The target is a polymer-forming cytoskeletal protein from Flavobacteriaceae, possibly just one domain of it. The binder, an antibody Fv, sits on a face made mostly of strands, where charged side chains lie among uncharged ones.

Target sequence: MKRDKKLDSSSIQNIISPSTRVKGDFSSNGDIRVDGYLEGTVKTSGKVVVGKDGQIVGKLECTSAYFEGAFQGEMKIENTLTLKASAKIEGDVVTEKLMVEPGAIFNVSCVMKSTVKDLKGDAKTQKTA

Starting heavy and light chains: VH: QVQLQESGPGLVKPSETLSLTCTVSGFDISILPIHWVRQAPGKGLEWLGVIYLKGDTAYNTPFTSRLTISVDTSKNQFSLKLSSVTAADTAVYYCARQYVSSLAHWGQGTLVTVSS VL: EIVLTQSPDFQSVTPKEKVTITCRASQSVGSDLHWYQQKPDQSPKLLIKHASTLQSGIPSRFSGSGSGTDFTLTINSLEAEDAATYYCQQLHDNPPTFGQGTKLEIK

Modelled complex:
């Protein structure tokens, strides 16, 4: 899937095309679509969509994330992390809700926010293999 | 668990092409950058190049004219070819998997000696 | 390209002592500085990632600190098995670069 930035409304502010590699920190208040390679810290109050050809390596902080592509590193998702069948995720995940389609590769240590508040800030690590 | 294993001929004649493969298991190599690094006997680590998602590559400047890195995702194999080798290319060759910005998983390495 | 300079090149050390190895970058790498241990005839092994994060399975006597351009690897209470060559590495900017290495030997 591909989008021309000239054609998009303000609701889709950031698109990384399939042939693009980016290294650095990327901060926004808008939604981000990644169809290329992004290495660094991605932080937004919006949603992040990673297409089948897209990959994020590093840190991701956002409200909700939807993956058809790959991720490696640490992610902190406020609400929902959704993994489509083609998704490949490795690393550490913190999220409130997790939705995983059959076929996704989810090799992570995962902490669910709503289940960790009963002890003095102590977080539990959960791994799925 | 992630495993990488290099293989190839141990001896290559000067002026010929050195060819190596890196076989990867424990993950799908199409989602990760894979690096090649070499180490001459008694020397430090020298980065050769990287291959990204969909086959894009970047090479260390001294090797841009001689080095080719490729991938066969159906076999989970990376290939390295270094043409016109000399004795200076004698080294242990490693493939390594990038995790975030570190090289977290390394193969055992394979020694290539360039000698007549 | 970012040059990493380690100090010292070589150090002969007594077991149970504290060892400090430094790595200086020619320009800031933030916290994207990693440390590797390489024992004779073995491949490098990741010890510390992102300046200070201990890799899973690495003994707690290893620690890292620093940011920007100056970084330190510390071994508290050195053990005989720690005899190895240590490298720092960055991939903050392309190309990736390594320090020249620090060889530790046990007295």
């Amino acid at each position: 899937m591909k989008r021309d930035k000239k054609l998009d409304s303000s609701s889709i502010q950031n698109i990384i095309s399939p042939s693009t590699r980016v290294k650095g920190d990327f901060s926004s208040n808008g939604d981000i679509r990644v169809d290329g390679y992004l290495e660094g810290t991605v932080k937004t109050s919006g949603k992040v969509v990673v297409g089948k050809d897209g990959q994020i390596v590093g840190k991701l902080e956002c409200t909700s994330a939807y993956f058809e592509g790959a991720f490696q590193g640490e992610m902190k998702i406020e609400n929902t992390l959704t993994l489509k069948a083609s998704a490949k995720i490795e690393g550490d995940v913190v999220t409130e809700k997790l939705m995983v389609e059959p076929g996704a590769i989810f090799n992570v240590s995962c902490v669910m926010k709503s289940t960790v508040k009963d002890l003095k800030g102590d977080a539990k690590t959960q791994k799925t293999a | 668990q992630v495993q990488l294993q290099e293989s190839g001929p141990g001896l290559v004649k000067p002026s010929e092409t050195l060819s190596l493969t890196c076989t990867v298991s424990g993950f799908d190599i199409s989602i990760l950058p894979i690096h090649w690094v070499r180490q001459a006997p008694g020397k430090g680590l020298e980065w050769l190049g990287v291959i990204y998602l969909k086959g894009d590559t970047a090479y260390n400047t001294p090797f841009t004219s001689r080095l080719t890195i490729s991938v066969d995702t159906s076999k989970n194999q990376f290939s390295l070819k270094l043409s016109s080798v000399t004795a200076a290319d004698t080294a242990v060759y490693y493939c390594a998997r990038q995790y975030v910005s570190s090289l977290a998983h390394w193969g055992q390495g394979t020694l290539v000696t360039v000698s007549s | 390209e970012i040059v990493l300079t380690q100090s010292p090149d070589f150090q002969s050390v007594t077991p149970k002592e504290k060892v400090t190895i430094t790595c200086r970058a020619s320009q800031s790498v933030g916290s994207d500085l990693h440390w590797y241990q390489q024992k004779p005839d073995q491949s490098p092994k990741l010890l510390i990632k992102h300046a200070s994060t201990l890799q899973s399975g690495i003994p707690s006597r290893f620690s890292g600190s620093g940011s920007g351009t100056d970084f330190t690897l510390t071994i508290n209470s050195l053990e005989a098995e720690d005899a190895a060559t240590y490298y720092c590495q960055q991939l903050h900017d392309n190309p990736p670069t390594f320090g020249q290495g620090t060889k530790l030997e046990i007295k």

Residues are numbered sequentially along each chain, not by an antibody scheme. Every structure and outcome described here is computed from a model of the interface, not measured.

At the start, heavy D28, D56 and R97 form salt bridges with target K88, R21 and E90, respectively. Heavy Y52 lies against target R21 and Y37, and the third heavy loop reaches across target E39 and Q72. The light chain meets target K23. Each trial alters the reference, the best design so far, and is compared with it.

## Trial 1: Light 94

The replacement is N to S at light position 94, where the asparagine only grazes target K23. Predicted affinity is essentially unchanged, and the reference stays. Serine grazes the same lysine, so the choice between these small polar residues seems to matter little.

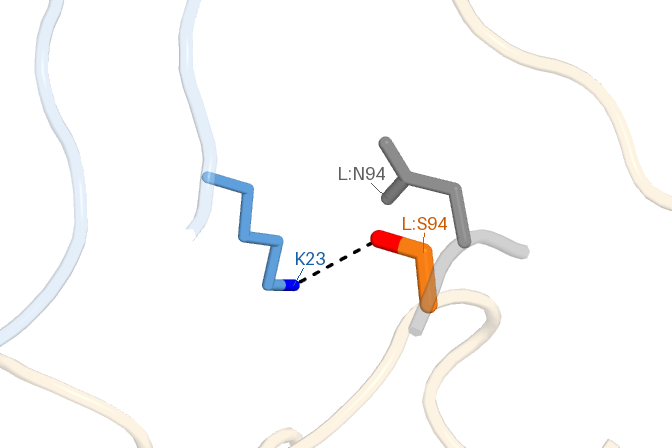
N to S at light position 94 beside target K23, with the old side chain gray, the new one orange and the target blue. Each close-up shows one of several predicted models, with close polar atoms joined by dashes; the text counts only contacts that most of the models share.

## Trial 2: Heavy 52, 98 and 101

Three heavy replacements come together: Y to T at position 52, Q to K at 98 and S to K at 101. Y52 rests on target R21 and Y37, Q98 hydrogen-bonds to target Y37, E39 and, through backbone, Q72, and S101 brushes target E39.

Predicted affinity is far lower, and the variant cannot be placed reliably on the target. Lysines near a glutamate might look attractive, but they probably cannot make up for a lost ring and lost hydrogen bonds. The three effects are not separated here.

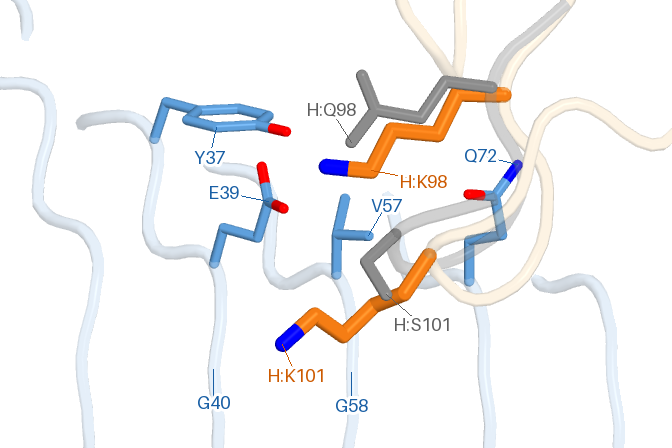
Q to K at heavy position 98 and S to K at 101, overlaid on the reference pose near target Y37, E39 and Q72.

## Trial 3: Heavy 98

Q to R at heavy position 98 changes only the glutamine that bonds to target Y37, E39 and Q72. The result is lower predicted affinity, with no dependable binding pose. A neutral amide both donates and accepts hydrogen bonds, which may suit this spot better than a long, positive arginine or lysine.

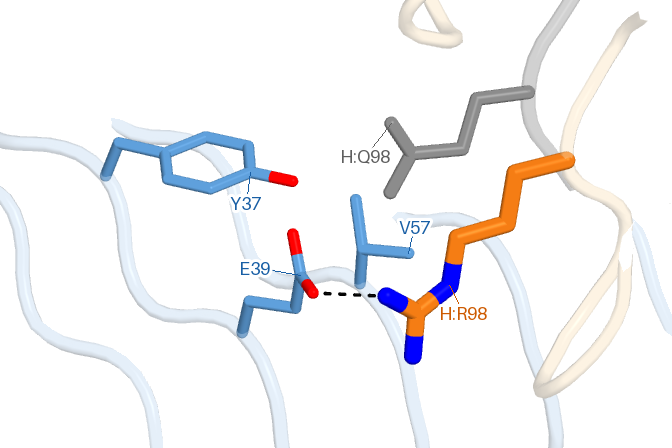
Q to R at heavy position 98, with target Y37, E39 and V57.

## Trial 4: Histidine at heavy 99

Y to H at heavy position 99 exchanges a ring that lies against target Q72 and E90. Predicted affinity holds about level, so tyrosine stays. Histidine keeps the packing against E90 but not Q72, while heavy D28 gains contact with target I105. A smaller ring appears adequate.

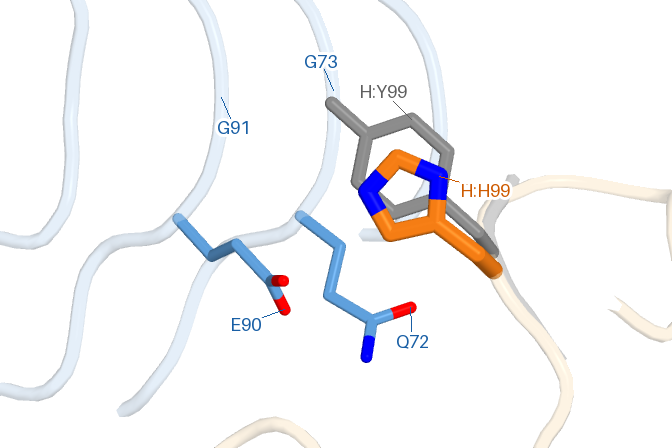
Y to H at heavy position 99, with target Q72 and E90.

## Trial 5: Arginine at heavy 99

The same tyrosine over target Q72 and E90 now changes from Y to R at heavy position 99. This time predicted affinity is much lower, and no trustworthy pose emerges. Since histidine is tolerated, the position probably needs a compact ring more than a charge to complement E90.

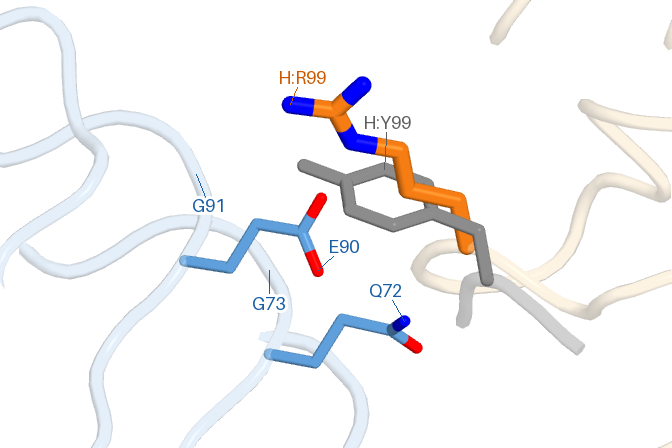
Y to R at heavy position 99, with target Q72 and E90.

## Trial 6: Heavy 53, light 91 and 92

This trial combines L to K at heavy position 53, L to E at light position 91 and H to E at light position 92. Heavy L53 skims target D53, G54 and Q55. Light L91 makes a backbone hydrogen bond to target K23, which light H92 just reaches.

Predicted affinity is lower. Each new charge has an opposite charge nearby on the target, yet the pose is uncertain, leaving no contacts to explain the loss.

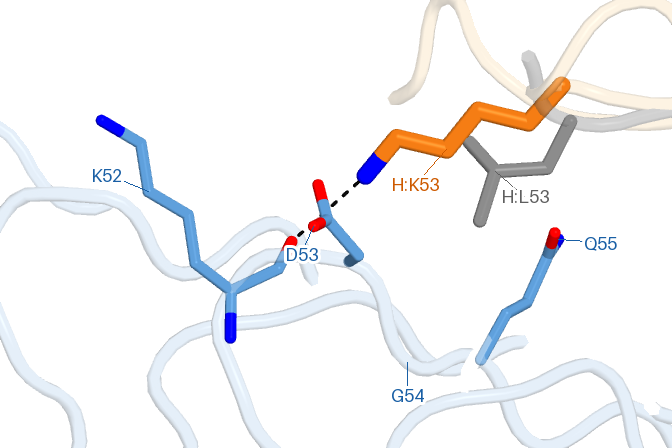
L to K at heavy position 53, with target K52, D53, G54 and Q55.

## Trial 7: Heavy 52

Y to V at heavy position 52 replaces the ring resting on target R21 and Y37. Predicted affinity falls far below that of the reference, and the model finds no convincing placement. Valine is hydrophobic but probably too short to span both residues, which also fits the threonine variant of trial 2.

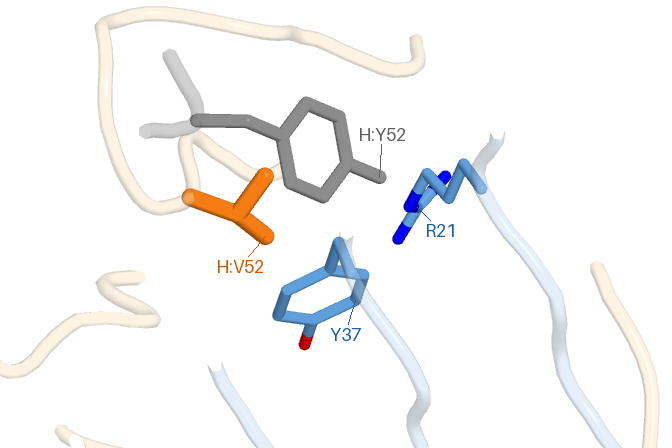
Y to V at heavy position 52, with target R21 and Y37.

## Trial 8: Heavy 100

The replacement is V to D at heavy position 100, where valine sits against target G58. The variant has lower predicted affinity and an unresolved pose. A likely reason is that aspartate is costly to pull out of water, and a glycine surface offers no countercharge.

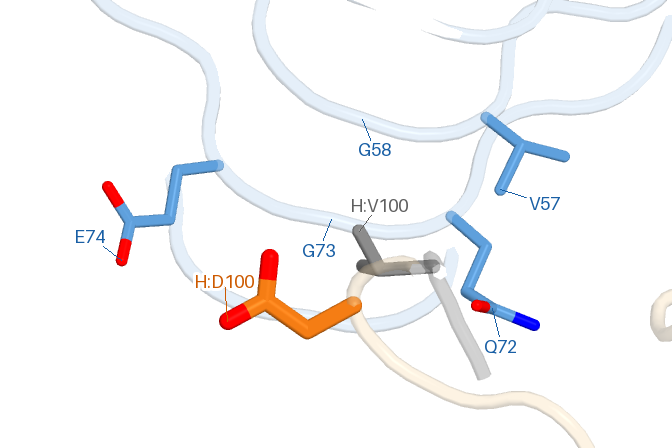
V to D at heavy position 100, with target V57, G58, Q72 and E74.

## Trial 9: Heavy 58

A to E at heavy position 58 alters a residue with no consistent target contact. Predicted affinity is higher, and this variant becomes the reference. The glutamate lies against target R21 and forms a salt bridge with it. Its length apparently gives that arginine a second acidic partner alongside heavy D56, without sacrificing a contact residue.

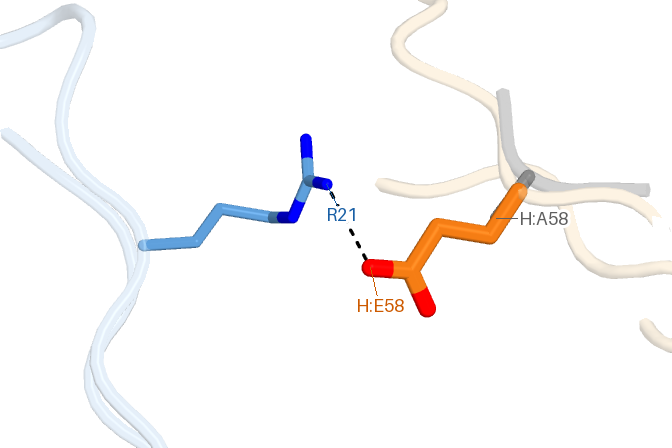
A to E at heavy position 58, with target R21.

## Trial 10: Heavy 53

L to P at heavy position 53 replaces a leucine in faint contact with target D53 and Q55. Predicted affinity comes out lower.

Proline packs against target Y37 and Q55. Heavy K54 gains a hydrogen bond to the backbone of target D53, heavy V100 meets target G73, and light N94 meets target K23. However, heavy D28 and P33 lose their packing against target K88 and Y37, and heavy V100 loses a backbone hydrogen bond to target Q72. The rigid proline may shift the fit, and added contacts need not mean a net gain.

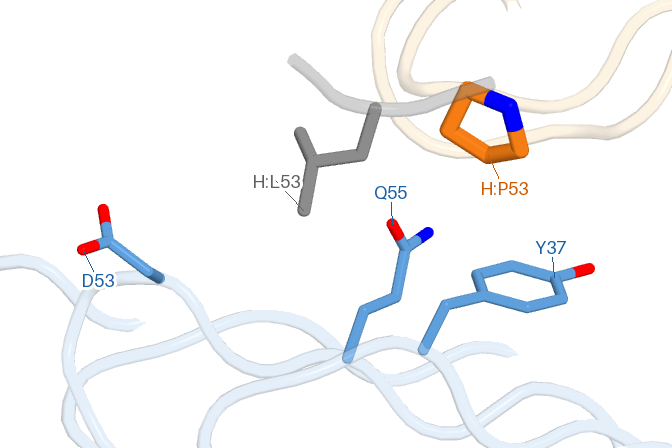
L to P at heavy position 53, with target Y37, D53 and Q55.

## Trial 11: Heavy 97

R to Y at heavy position 97 changes the salt-bridge partner of target E90. Lower predicted affinity follows. Tyrosine hydrogen-bonds to target Q72 and E90, but these bonds seem to be worth less than the charge pair.

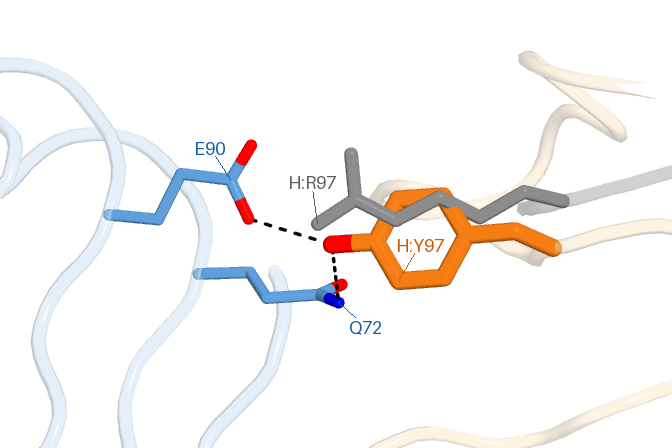
R to Y at heavy position 97, with target Q72 and E90.

## Trial 12: Heavy 53 and 101, light 91

L to P at heavy position 53 returns, with S to H at heavy position 101 and L to S at light position 91. Heavy L53 skims target D53 and Q55, heavy S101 brushes target E39, and light L91 has its backbone bond to target K23. Together they give higher predicted affinity, and all three enter the reference.

Histidine hydrogen-bonds to E39 and packs against it and target V57. Serine keeps the bond to K23, and proline meets target Y37. Heavy K54 gains the same backbone bond as in trial 10, and that trial's losses recur. Because proline alone is unfavorable, histidine is a plausible source of the gain, though no variant isolates it.

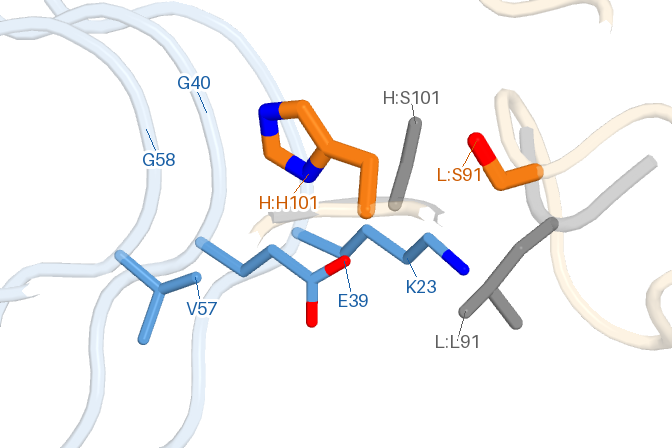
S to H at heavy position 101 and L to S at light position 91, with target K23, E39 and V57.

## Trial 13: Light 93

D to T at light position 93 replaces an acid that hardly reaches target K23. There is no appreciable change in predicted affinity, and the reference stands. Threonine makes no lasting contact, suggesting that the charge here contributes little.

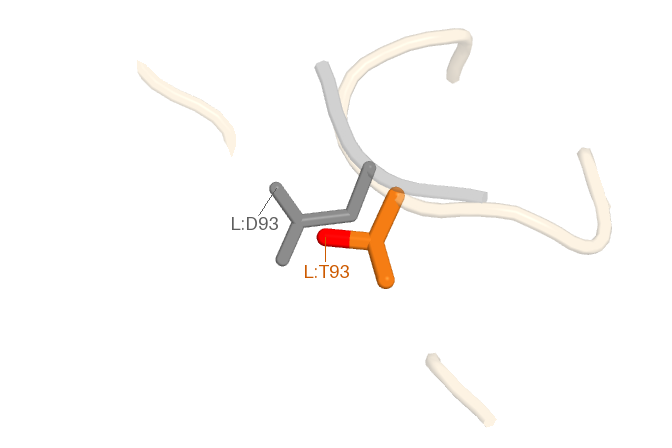
D to T at light position 93, with no target residue near enough to draw.

## Trial 14: Heavy 33, 56 and 100

The heavy replacements are P to I at position 33, D to E at 56 and V to N at 100. In the reference, P33 grazes target Y37, D56 pairs with target R21, and V100 lies against target Q72 and G73.

Predicted affinity is far lower, with no reliable pose to inspect. A polar residue at heavy 100 may be unwelcome, as in trial 8, but either other replacement could also be responsible.

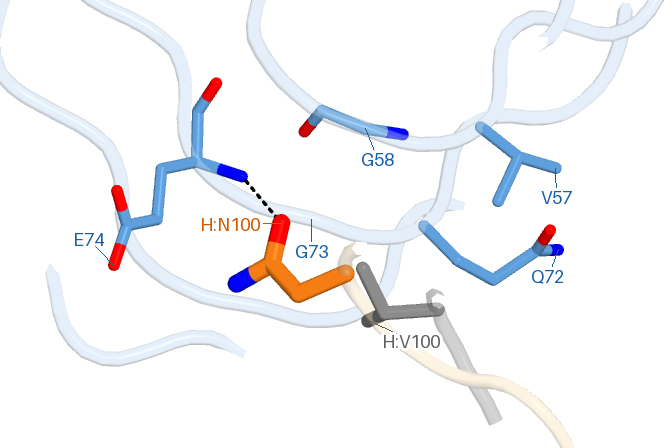
V to N at heavy position 100, with target V57, Q72 and G73.

## Trial 15: Heavy 32, 33 and 53

The heavy chain takes L to I at position 32, P to E at 33 and P to L at 53. L32 rests on target Q72, while P33 grazes target Y37 and P53 packs against it. This set leaves predicted affinity lower.

Isoleucine has no stable target contact, while glutamate hydrogen-bonds to target Q55 and leucine packs against it. Heavy F27, I31 and Y99 gain packing, but the salt bridges from heavy D28 and E58 disappear, as does the backbone bond between heavy I31 and target Q55. Those polar losses probably outweigh the gains.

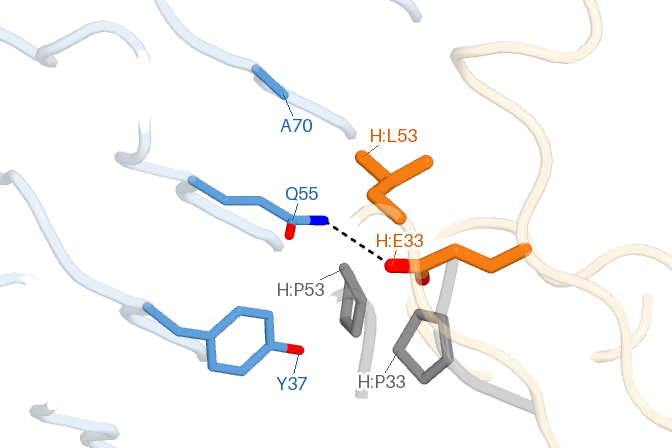
P to L at heavy position 53 and P to E at 33, with target Y37, Q55 and A70.

## Trial 16: Heavy 32

L to S at heavy position 32 changes the leucine resting on target Q72. Predicted affinity is far higher, making this the reference.

Serine only brushes Q72, and heavy P53 loses its packing against target Y37. However, heavy S30 now hydrogen-bonds to target K88, and heavy V100 packs against target V57. The benefit looks indirect: a side chain smaller than leucine or isoleucine may let neighboring residues settle against the target.

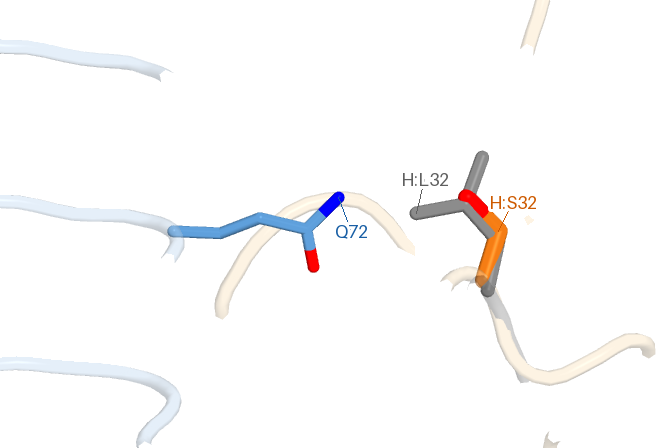
L to S at heavy position 32, with target Q72.

## What the predictions favor

The trial 16 variant ranks best overall, with predicted affinity far higher than at the start. It carries heavy S32, P53, E58 and H101, and light S91.

Its sequences: VH: QVQLQESGPGLVKPSETLSLTCTVSGFDISISPIHWVRQAPGKGLEWLGVIYPKGDTEYNTPFTSRLTISVDTSKNQFSLKLSSVTAADTAVYYCARQYVHSLAHWGQGTLVTVSS VL: EIVLTQSPDFQSVTPKEKVTITCRASQSVGSDLHWYQQKPDQSPKLLIKHASTLQSGIPSRFSGSGSGTDFTLTINSLEAEDAATYYCQQSHDNPPTFGQGTKLEIK

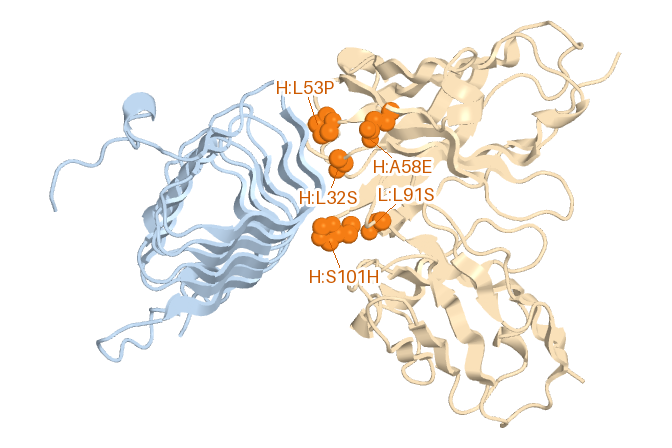
The whole final complex, with the target pale blue, the binder pale orange and side chains that differ from the start as orange spheres.

The predictions favor a binder led by the heavy chain, with well-placed charge pairs: acids at heavy 56 and 58 for target R21, an acid at heavy 28 for target K88, and arginine at heavy 97 for target E90. They also favor rings at heavy 52, over target R21 and Y37, and at heavy 99, against target E90. Heavy 100 suits a small hydrophobic residue, and heavy 32 a small one such as serine.

In the best design, heavy Q98 and H101 hydrogen-bond to target E39, heavy I31 packs across target A70, Q72 and E90, and heavy K54 bonds to the backbone of target loops. Light S91 and N94 hold target K23.

The predictions argue against shortening heavy Y52, trading away salt bridges, or putting a positive charge at heavy 98 or 99 or a negative one at heavy 100. An opposite charge nearby is not enough reason to displace a side chain that already fits.